# Designing a nanobody against a helix-turn-helix regulator

The target was a helix-turn-helix transcriptional regulator from Gammaproteobacteria.

Target sequence: MLTPLRKLREQQKVTINELSQAVGIDVGNLSRIERGLQRASFERAQRIADFFSKKISVMEIIYPEHRQ

Starting nanobody, numbered sequentially along the chain: QVQLVESGGGLVQAGGSLRLSCAASGLTSSLKTMAWFRRAPGKEREFVAAIILAIGRTYYADSVKGRFTISRDHAKNTVSLQMNSLRPEDTAVYYCAASRDNLLVDPDRAELYDYWGQGTRVTVSA

Structure prediction before any mutation:
């Protein structure tokens, strides 16, 4: 599934390695989160949302299937 | 609160080099993007260069690409602008700016920067 997080990361031309470095989440977990194969914790989702200056919400990261 | 202090300005002949530094103090852990802007006499403020601190990505105005390099010093919250092959049209007051946001697509928009230094003057003589 192409999640809102994956779309935003690619739109902003941020590599998964860059995001991993910036938010302190390893590439494997981040890959599964952005493919919708793993649920992000609230704390991890906060760090991701903060990196993108809240252009994506915590809820959109944790629950990508809810189309927000 | 954050204070930004520029240094390194001065007079240099065309073709020469100059290195500007910007030191940040205060609540500096909140800073995510740092940049240089410049204002020449009678002209509008112009974007020069920016760096995203967390990932090291840099951006440059077309007019300075290949001549100027923005870098982060080993000490956190200090950025430098190495200016090579200087031209008289580079004469300006150079301002350091910082944002609490990662300005990944729009680092050239001055209104997105939260903190500004007082500027350092660079004069390039023919």
């Amino acid at each position: 599934m192409l999640t809102p997080l994956r779309k935003l990361r690619e739109q902003q031309k941020v590599t998964i390695n860059e995001l991993s470095q910036a938010v302190g989440i390893d590439v494997g977990n981040l890959s599964r989160i952005e493919r919708g194969l793993q649920r992000a914790s609230f704390e991890r989702a906060q760090r991701i949302a903060d990196f993108f200056s809240k252009k994506i919400s915590v809820m959109e990261i944790i629950y990508p299937e809810h189309r927000q | 609160q954050v204070q930004l202090v520029e240094s390194g300005g001065g007079l240099v002949q065309a073709g020469g080099s100059l290195r500007l530094s910007c030191a940040a103090s205060g609540l500096t852990s909140s800073l995510k993007t740092m940049a240089w802007f410049r204002r020449a006499p009678g002209k509008e403020r112009e974007f020069v260069a920016a760096i995203i601190l967390a990932i090291g990505r840099t951006y440059y105005a077309d007019s300075v690409k290949g001549r100027f390099t923005i870098s982060r010093d080993h000490a956190k919250n200090t950025v430098s602008l190495q200016m090579n092959s200087l031209r008289p049209e580079d004469t300006a007051v150079y301002y350091c700016a910082a944002s609490r946001d990662n300005l990944l697509v729009d680092p050239d928009r001055a209104e997105l920067y939260d903190y500004w230094g007082q500027g350092t003057r660079v004069t390039v003589s023919a």

All structures and binding effects here were computed, and experiments might show something different.

## 1. V105L and D108Y

These CDR3 replacements were predicted to be tolerated, without gain, so the starting nanobody remained the baseline. Val105 had only grazed the target's Gln12 and Lys55, whereas the longer leucine packed against Gln12 and Lys13. Position 108 made no lasting contact either way. Elsewhere, binder Asp101 gained a hydrogen bond to target Ser53 and binder Leu104 lost contact with target Phe52, so gains and losses may have cancelled.

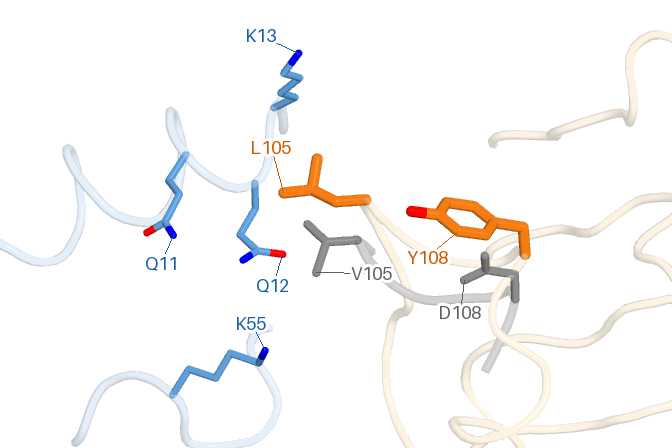
V105L and D108Y, with old side chains in gray, new ones in orange, and target Gln11, Gln12, Lys13 and Lys55 in blue. Each close-up shows one of several predicted models, with close polar atoms joined by dashes; some don't hold up in repeat predictions, and the text doesn't count them.

## 2. I55F and L104H

This mutant was predicted to destabilize the complex. In the baseline, Ile55 of CDR2 rested on the target's helical residues Glu18 and Phe51, while Leu104 of CDR3 lay against target Gln12, Val14, Phe51 and Phe52. The mutant could not be placed reliably. Polar histidine may have suited that largely hydrophobic patch poorly, or phenylalanine may have been too bulky.

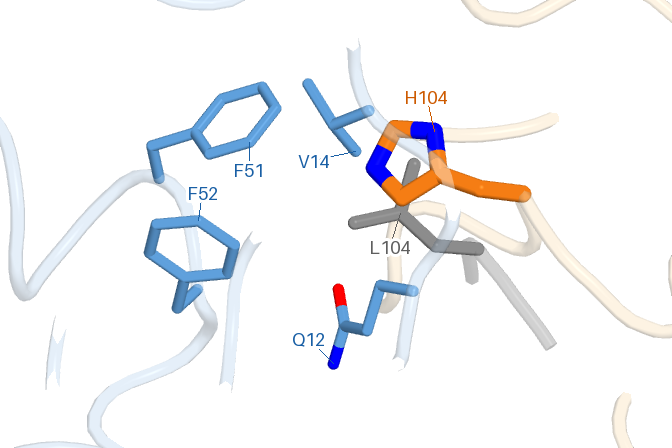
L104H beside target Gln12, Val14, Phe51 and Phe52.

## 3. I55F and R57E

Together, these CDR2 replacements were computed to be strongly unfavorable. The binder's Arg57 had formed a salt bridge with target Glu18 and hydrogen-bonded to the backbone of Gln12 and Lys13. No dependable binding geometry emerged, but glutamate would be expected to repel Glu18 and could not donate those hydrogen bonds. Phenylalanine at 55 may have added to the cost.

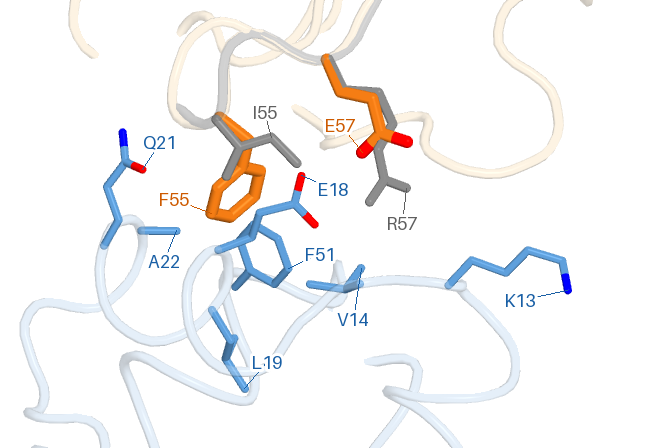
I55F and R57E overlaid on the baseline pose, near target Lys13, Glu18 and Phe51.

## 4. I55R and L104T

The pair was predicted to be severely damaging, and its position on the target was uncertain. Both of the binder's side chains had supplied nonpolar packing around target Phe51. A charged arginine and a small, polar threonine were plausibly poor substitutes, although their effects could not be separated.

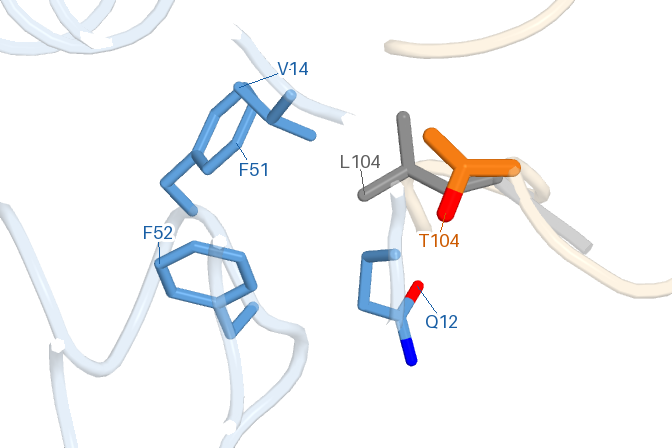
L104T overlaid on the baseline pose, with target Gln12, Val14, Phe51 and Phe52.

## 5. D101E and D106E

Lengthening these CDR3 acids was computed to be neutral. Asp101 had packed against Ser53 in a target loop, and Glu101 hydrogen-bonded to it instead, with no evident benefit. Neither acid at binder position 106 touched the target consistently.

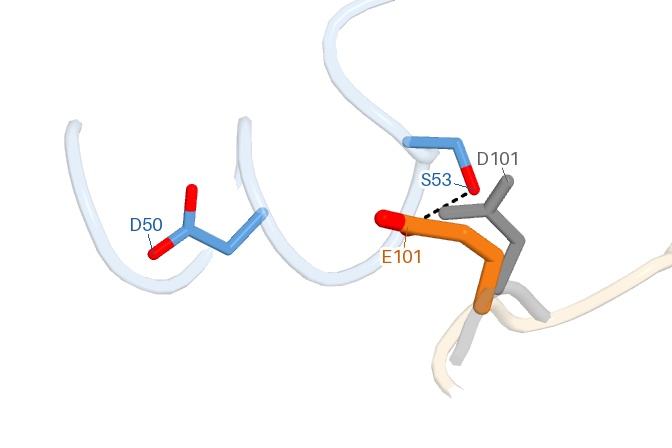
D101E near target Asp50 and Ser53.

## 6. A54K and V105S

The predicted stability of the complex was essentially unchanged. In CDR2, Lys54 kept alanine's packing on target Ala22 and its hydrogen bond to target Gln21, which came from the binder's backbone and so needed no particular side chain. Ser105, like valine, merely brushed target Gln12 and Lys55.

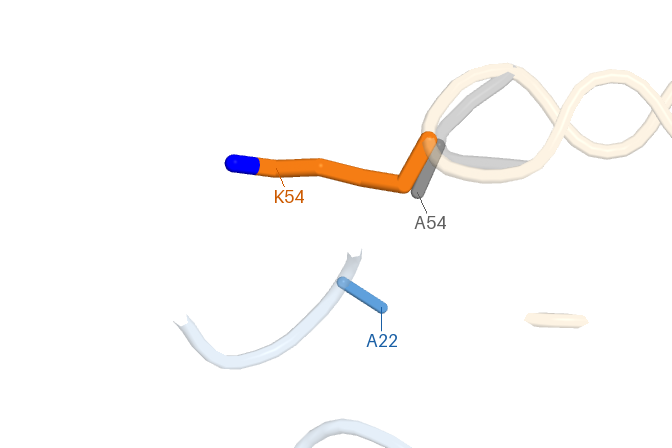
A54K next to target Ala22.

## 7. I55L and R57I

A large destabilization was predicted for this mutant, which had no trustworthy pose. Isoleucine at 57 could reproduce neither arginine's salt bridge to target Glu18 nor its side-chain hydrogen bonds. Leucine kept position 55 hydrophobic, though its different branching may also have mattered.

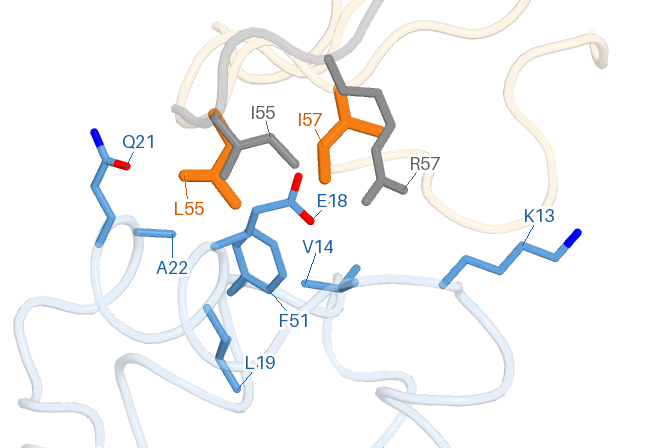
I55L and R57I with target Lys13, Glu18, Ala22 and Phe51.

## 8. R57W

On its own, this replacement was predicted to be damaging, which tied a loss directly to binder position 57. The new contacts could not be established. Tryptophan is large, rigid and uncharged, so losing the charge pairing with target Glu18 was a likely cause.

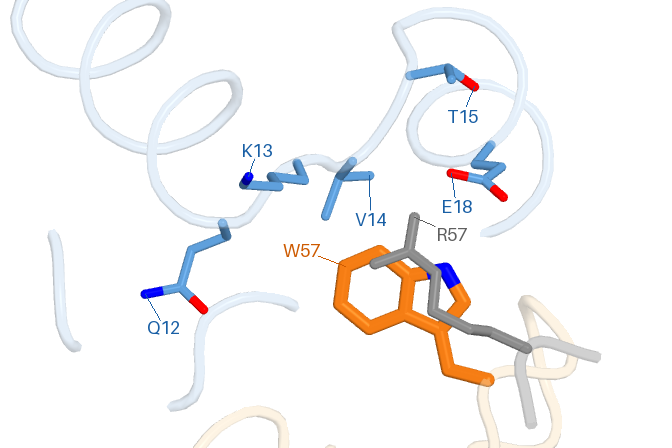
R57W near target Gln12, Lys13 and Glu18.

## 9. R57K and L104I

These conservative replacements were computed to be unfavorable, and the binding geometry was unresolved. Lysine kept the positive charge that had faced target Glu18, and isoleucine kept the hydrophobicity that had suited target Val14, Phe51 and Phe52. Side-chain shape or reach therefore seemed to matter, but this mutant could not show at which position.

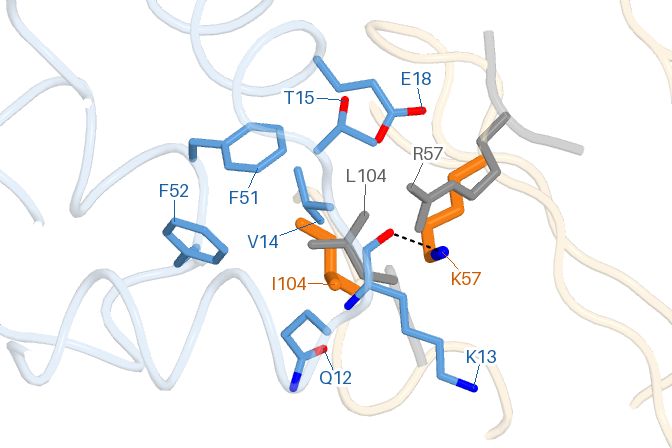
R57K and L104I with target Val14, Glu18, Phe51 and Phe52.

## 10. D101E

Alone, D101E was predicted to be tolerated but brought no advantage. As in mutant 5, packing against target Ser53 gave way to a hydrogen bond. Such a bond may gain little when both partners must give up bonds to water.

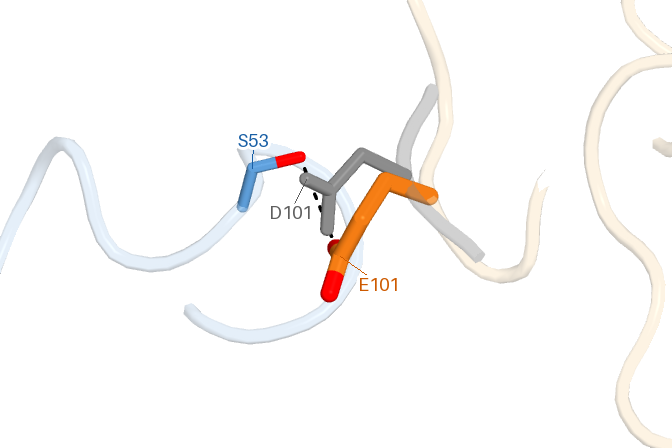
D101E beside target Ser53.

## 11. I55T and R57S

This combination was predicted to destabilize the complex greatly. With no credible pose, the explanation rested on the baseline: threonine offered less nonpolar surface to target Phe51, and the short, neutral serine could not form a salt bridge with target Glu18.

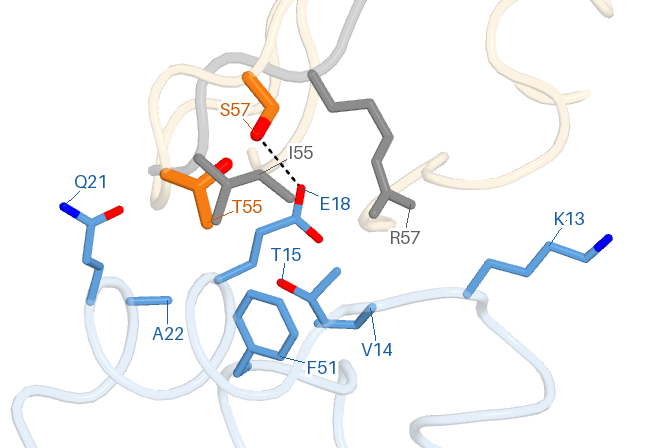
I55T and R57S near target Lys13, Glu18 and Phe51.

## 12. A54H and N102A

The computed effect was unfavorable, and the mutant's placement was unclear. Asn102 in CDR3 had both packed against target Phe51 and hydrogen-bonded to its backbone. Alanine lacks the amide for that bond, a plausible cause, although histidine at binder position 54 could have contributed.

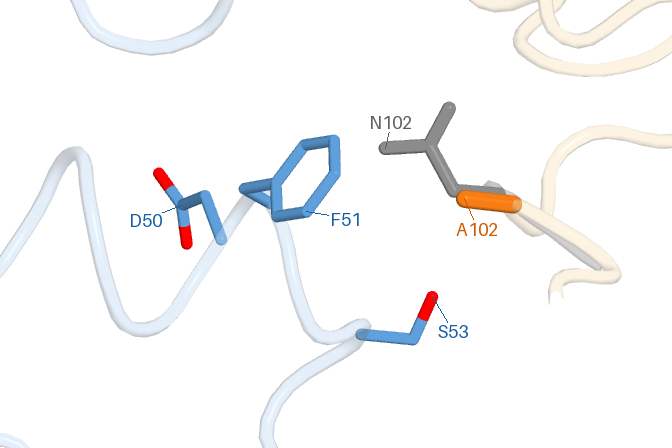
N102A with target Asp50, Phe51 and Ser53.

## 13. I55L and L104H

These replacements were predicted to be damaging and yielded no reliable structure of the complex. As in mutant 2, histidine replaced the leucine that had covered the target's hydrophobic patch. Both mutants also altered the binder's Ile55, so histidine could not be blamed alone.

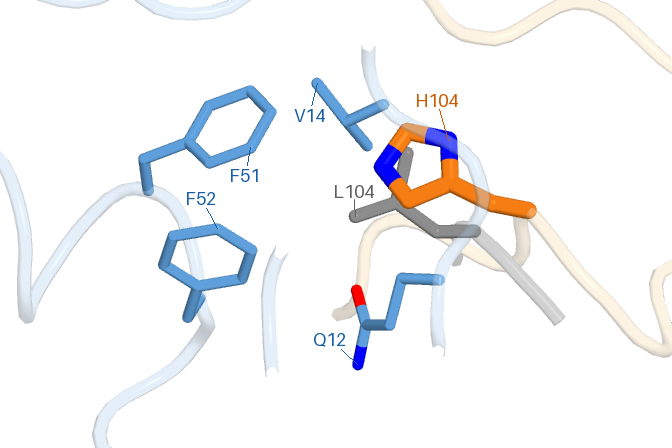
L104H among target Gln12, Val14, Phe51 and Phe52.

## 14. D101G and V105D

This mutant was computed to be about as favorable as the baseline. Gly101 gave up the contact with target Ser53, while Asp105 gained a hydrogen bond to target Gln12 and a salt bridge with target Lys55. The changes may have offset one another, or each may have mattered little.

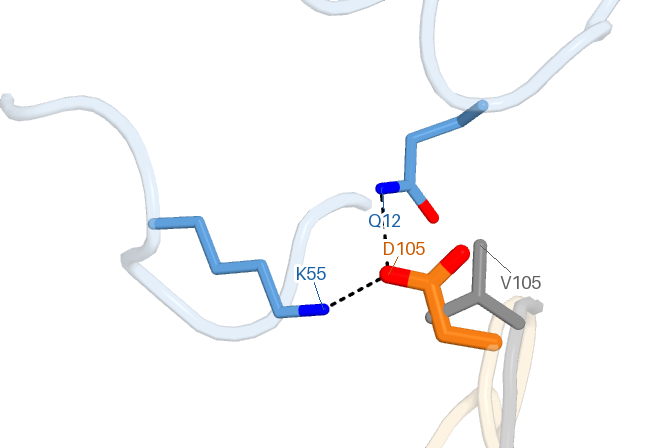
V105D with target Gln12 and Lys55.

## 15. A54V

This replacement was predicted to stabilize the complex, and the mutant became the baseline. Val54 preserved the backbone hydrogen bond to target Gln21 and the packing on Ala22, and it also reached target Phe51. Its additional methyl groups probably extended the hydrophobic contact across these helical residues.

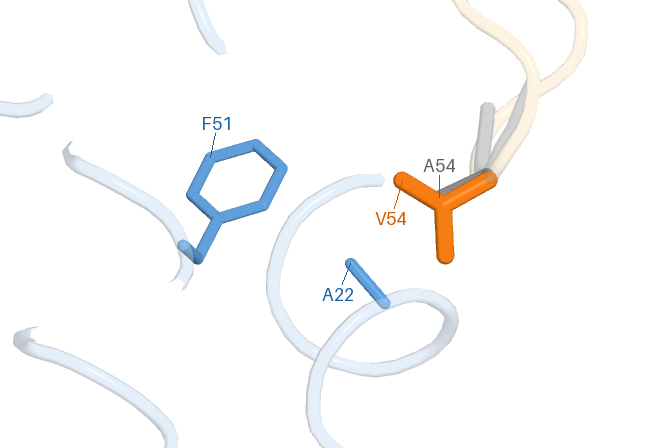
A54V beside target Ala22 and Phe51.

## 16. R57Y

Against the Val54 baseline, R57Y was computed to be highly unfavorable. Arg57 had still bonded to the backbone of target Lys13 and paired with Glu18. Tyrosine's contacts were uncertain, but as with tryptophan, a neutral aromatic ring apparently could not stand in for a positive charge.

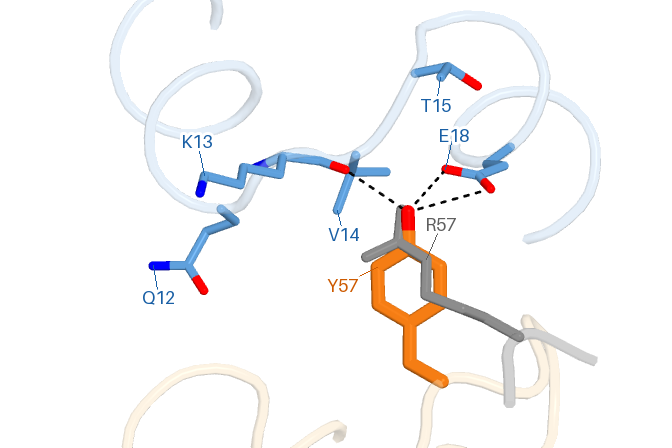
R57Y near target Gln12, Lys13 and Glu18.

## 17. D101E and P107A

This CDR3 pair was predicted to be advantageous, and both replacements joined the baseline. Asp101 by now hydrogen-bonded to target Ser53, and Glu101 kept that bond while adding packing. Position 107 had no steady contact before or after, and binder Ile55 lost a contact with target Ala22. Since D101E had been neutral earlier, removing proline may have let the loop adjust, but the contacts did not settle the cause.

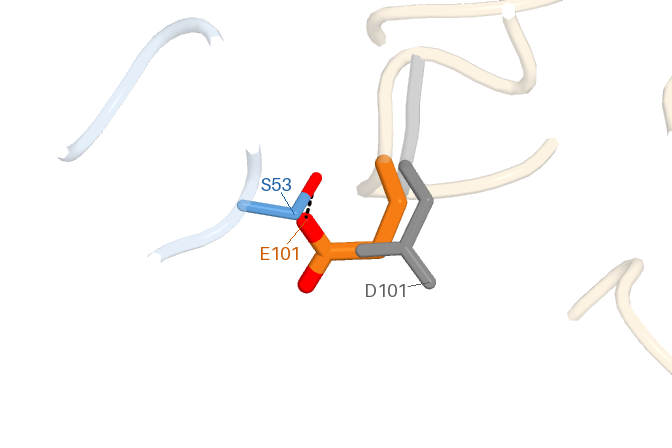
D101E next to target Ser53.

## 18. V54A and N102S

The mutant was predicted to be very damaging and lacked a convincing pose. Restoring alanine removed the valine that had reached target Phe51, and serine was probably too short to reproduce Asn102's contacts with that residue. The loss exceeded the earlier gain from A54V, suggesting that both replacements contributed.

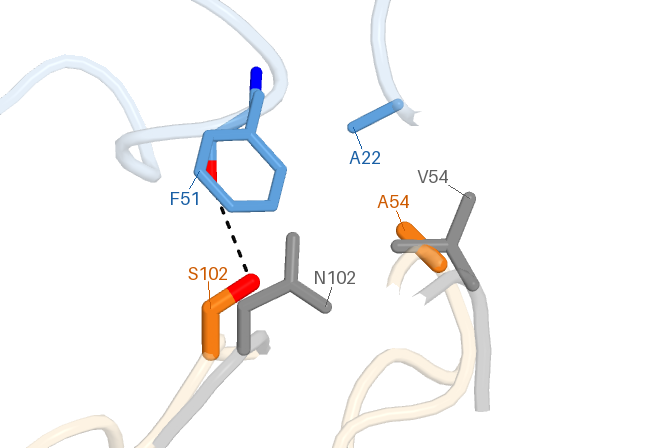
V54A and N102S with target Ala22 and Phe51.

## 19. R57K and V105L

Together these replacements were predicted to stabilize the complex greatly, and both were kept. Lys57 retained the salt bridge to target Glu18 and the hydrogen bond to the Lys13 backbone. Leu105 packed against target Gln12, as valine had in this baseline, and added a hydrogen bond through its own backbone. Binder Ile55 gained packing on target Gln21 and Ala22.

Neither replacement was tested alone, so neither could take the credit. Lysine's fit here did suggest that L104I had been the liability in mutant 9, though the backgrounds differed.

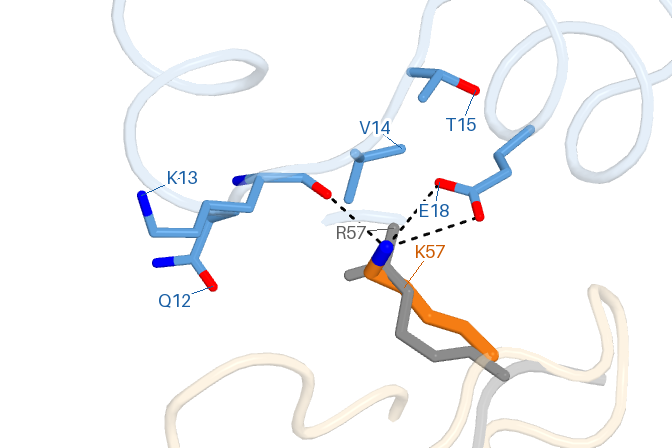
R57K near target Gln12, Lys13 and Glu18.

## The final design and what the target wanted

Mutant 19 was the best design overall. It carried A54V, R57K, D101E, V105L and P107A, had a confidently modelled interface, and was computed to be far more favorable than the start.

Final sequence: QVQLVESGGGLVQAGGSLRLSCAASGLTSSLKTMAWFRRAPGKEREFVAAIILVIGKTYYADSVKGRFTISRDHAKNTVSLQMNSLRPEDTAVYYCAASRENLLLDADRAELYDYWGQGTRVTVSA

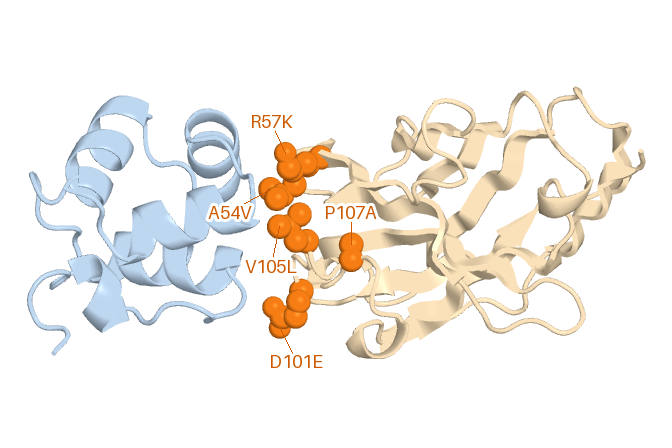
The final complex, with the target in pale blue, the binder in pale orange, and side chains that differ from the start as orange spheres.

The predictions favored aliphatic packing on and around the target's Phe51. In the final binder, Val54 touched target Ala22 and Phe51, Ile55 lay along Glu18, Gln21 and Ala22, and Leu104 covered Gln12, Val14, Phe51 and Phe52. They also favored a flexible, positive side chain at binder position 57, facing target Glu18 and the Lys13 backbone, and asparagine at 102, bonded to the backbone of target Phe51.

Binder positions 101 and 105 were more permissive. Glu101 against target Ser53 and Leu105 against target Gln12 were favored only in combinations, alongside Ala107 and Lys57 respectively. The binder's unchanged Asp106 ended in a salt bridge with target Lys55.

The predictions argued most directly against removing the positive charge at 57. They also disfavored every mutant that shortened Asn102 or replaced Ile55 or Leu104, even with an isomer, although those changes were only tested in pairs.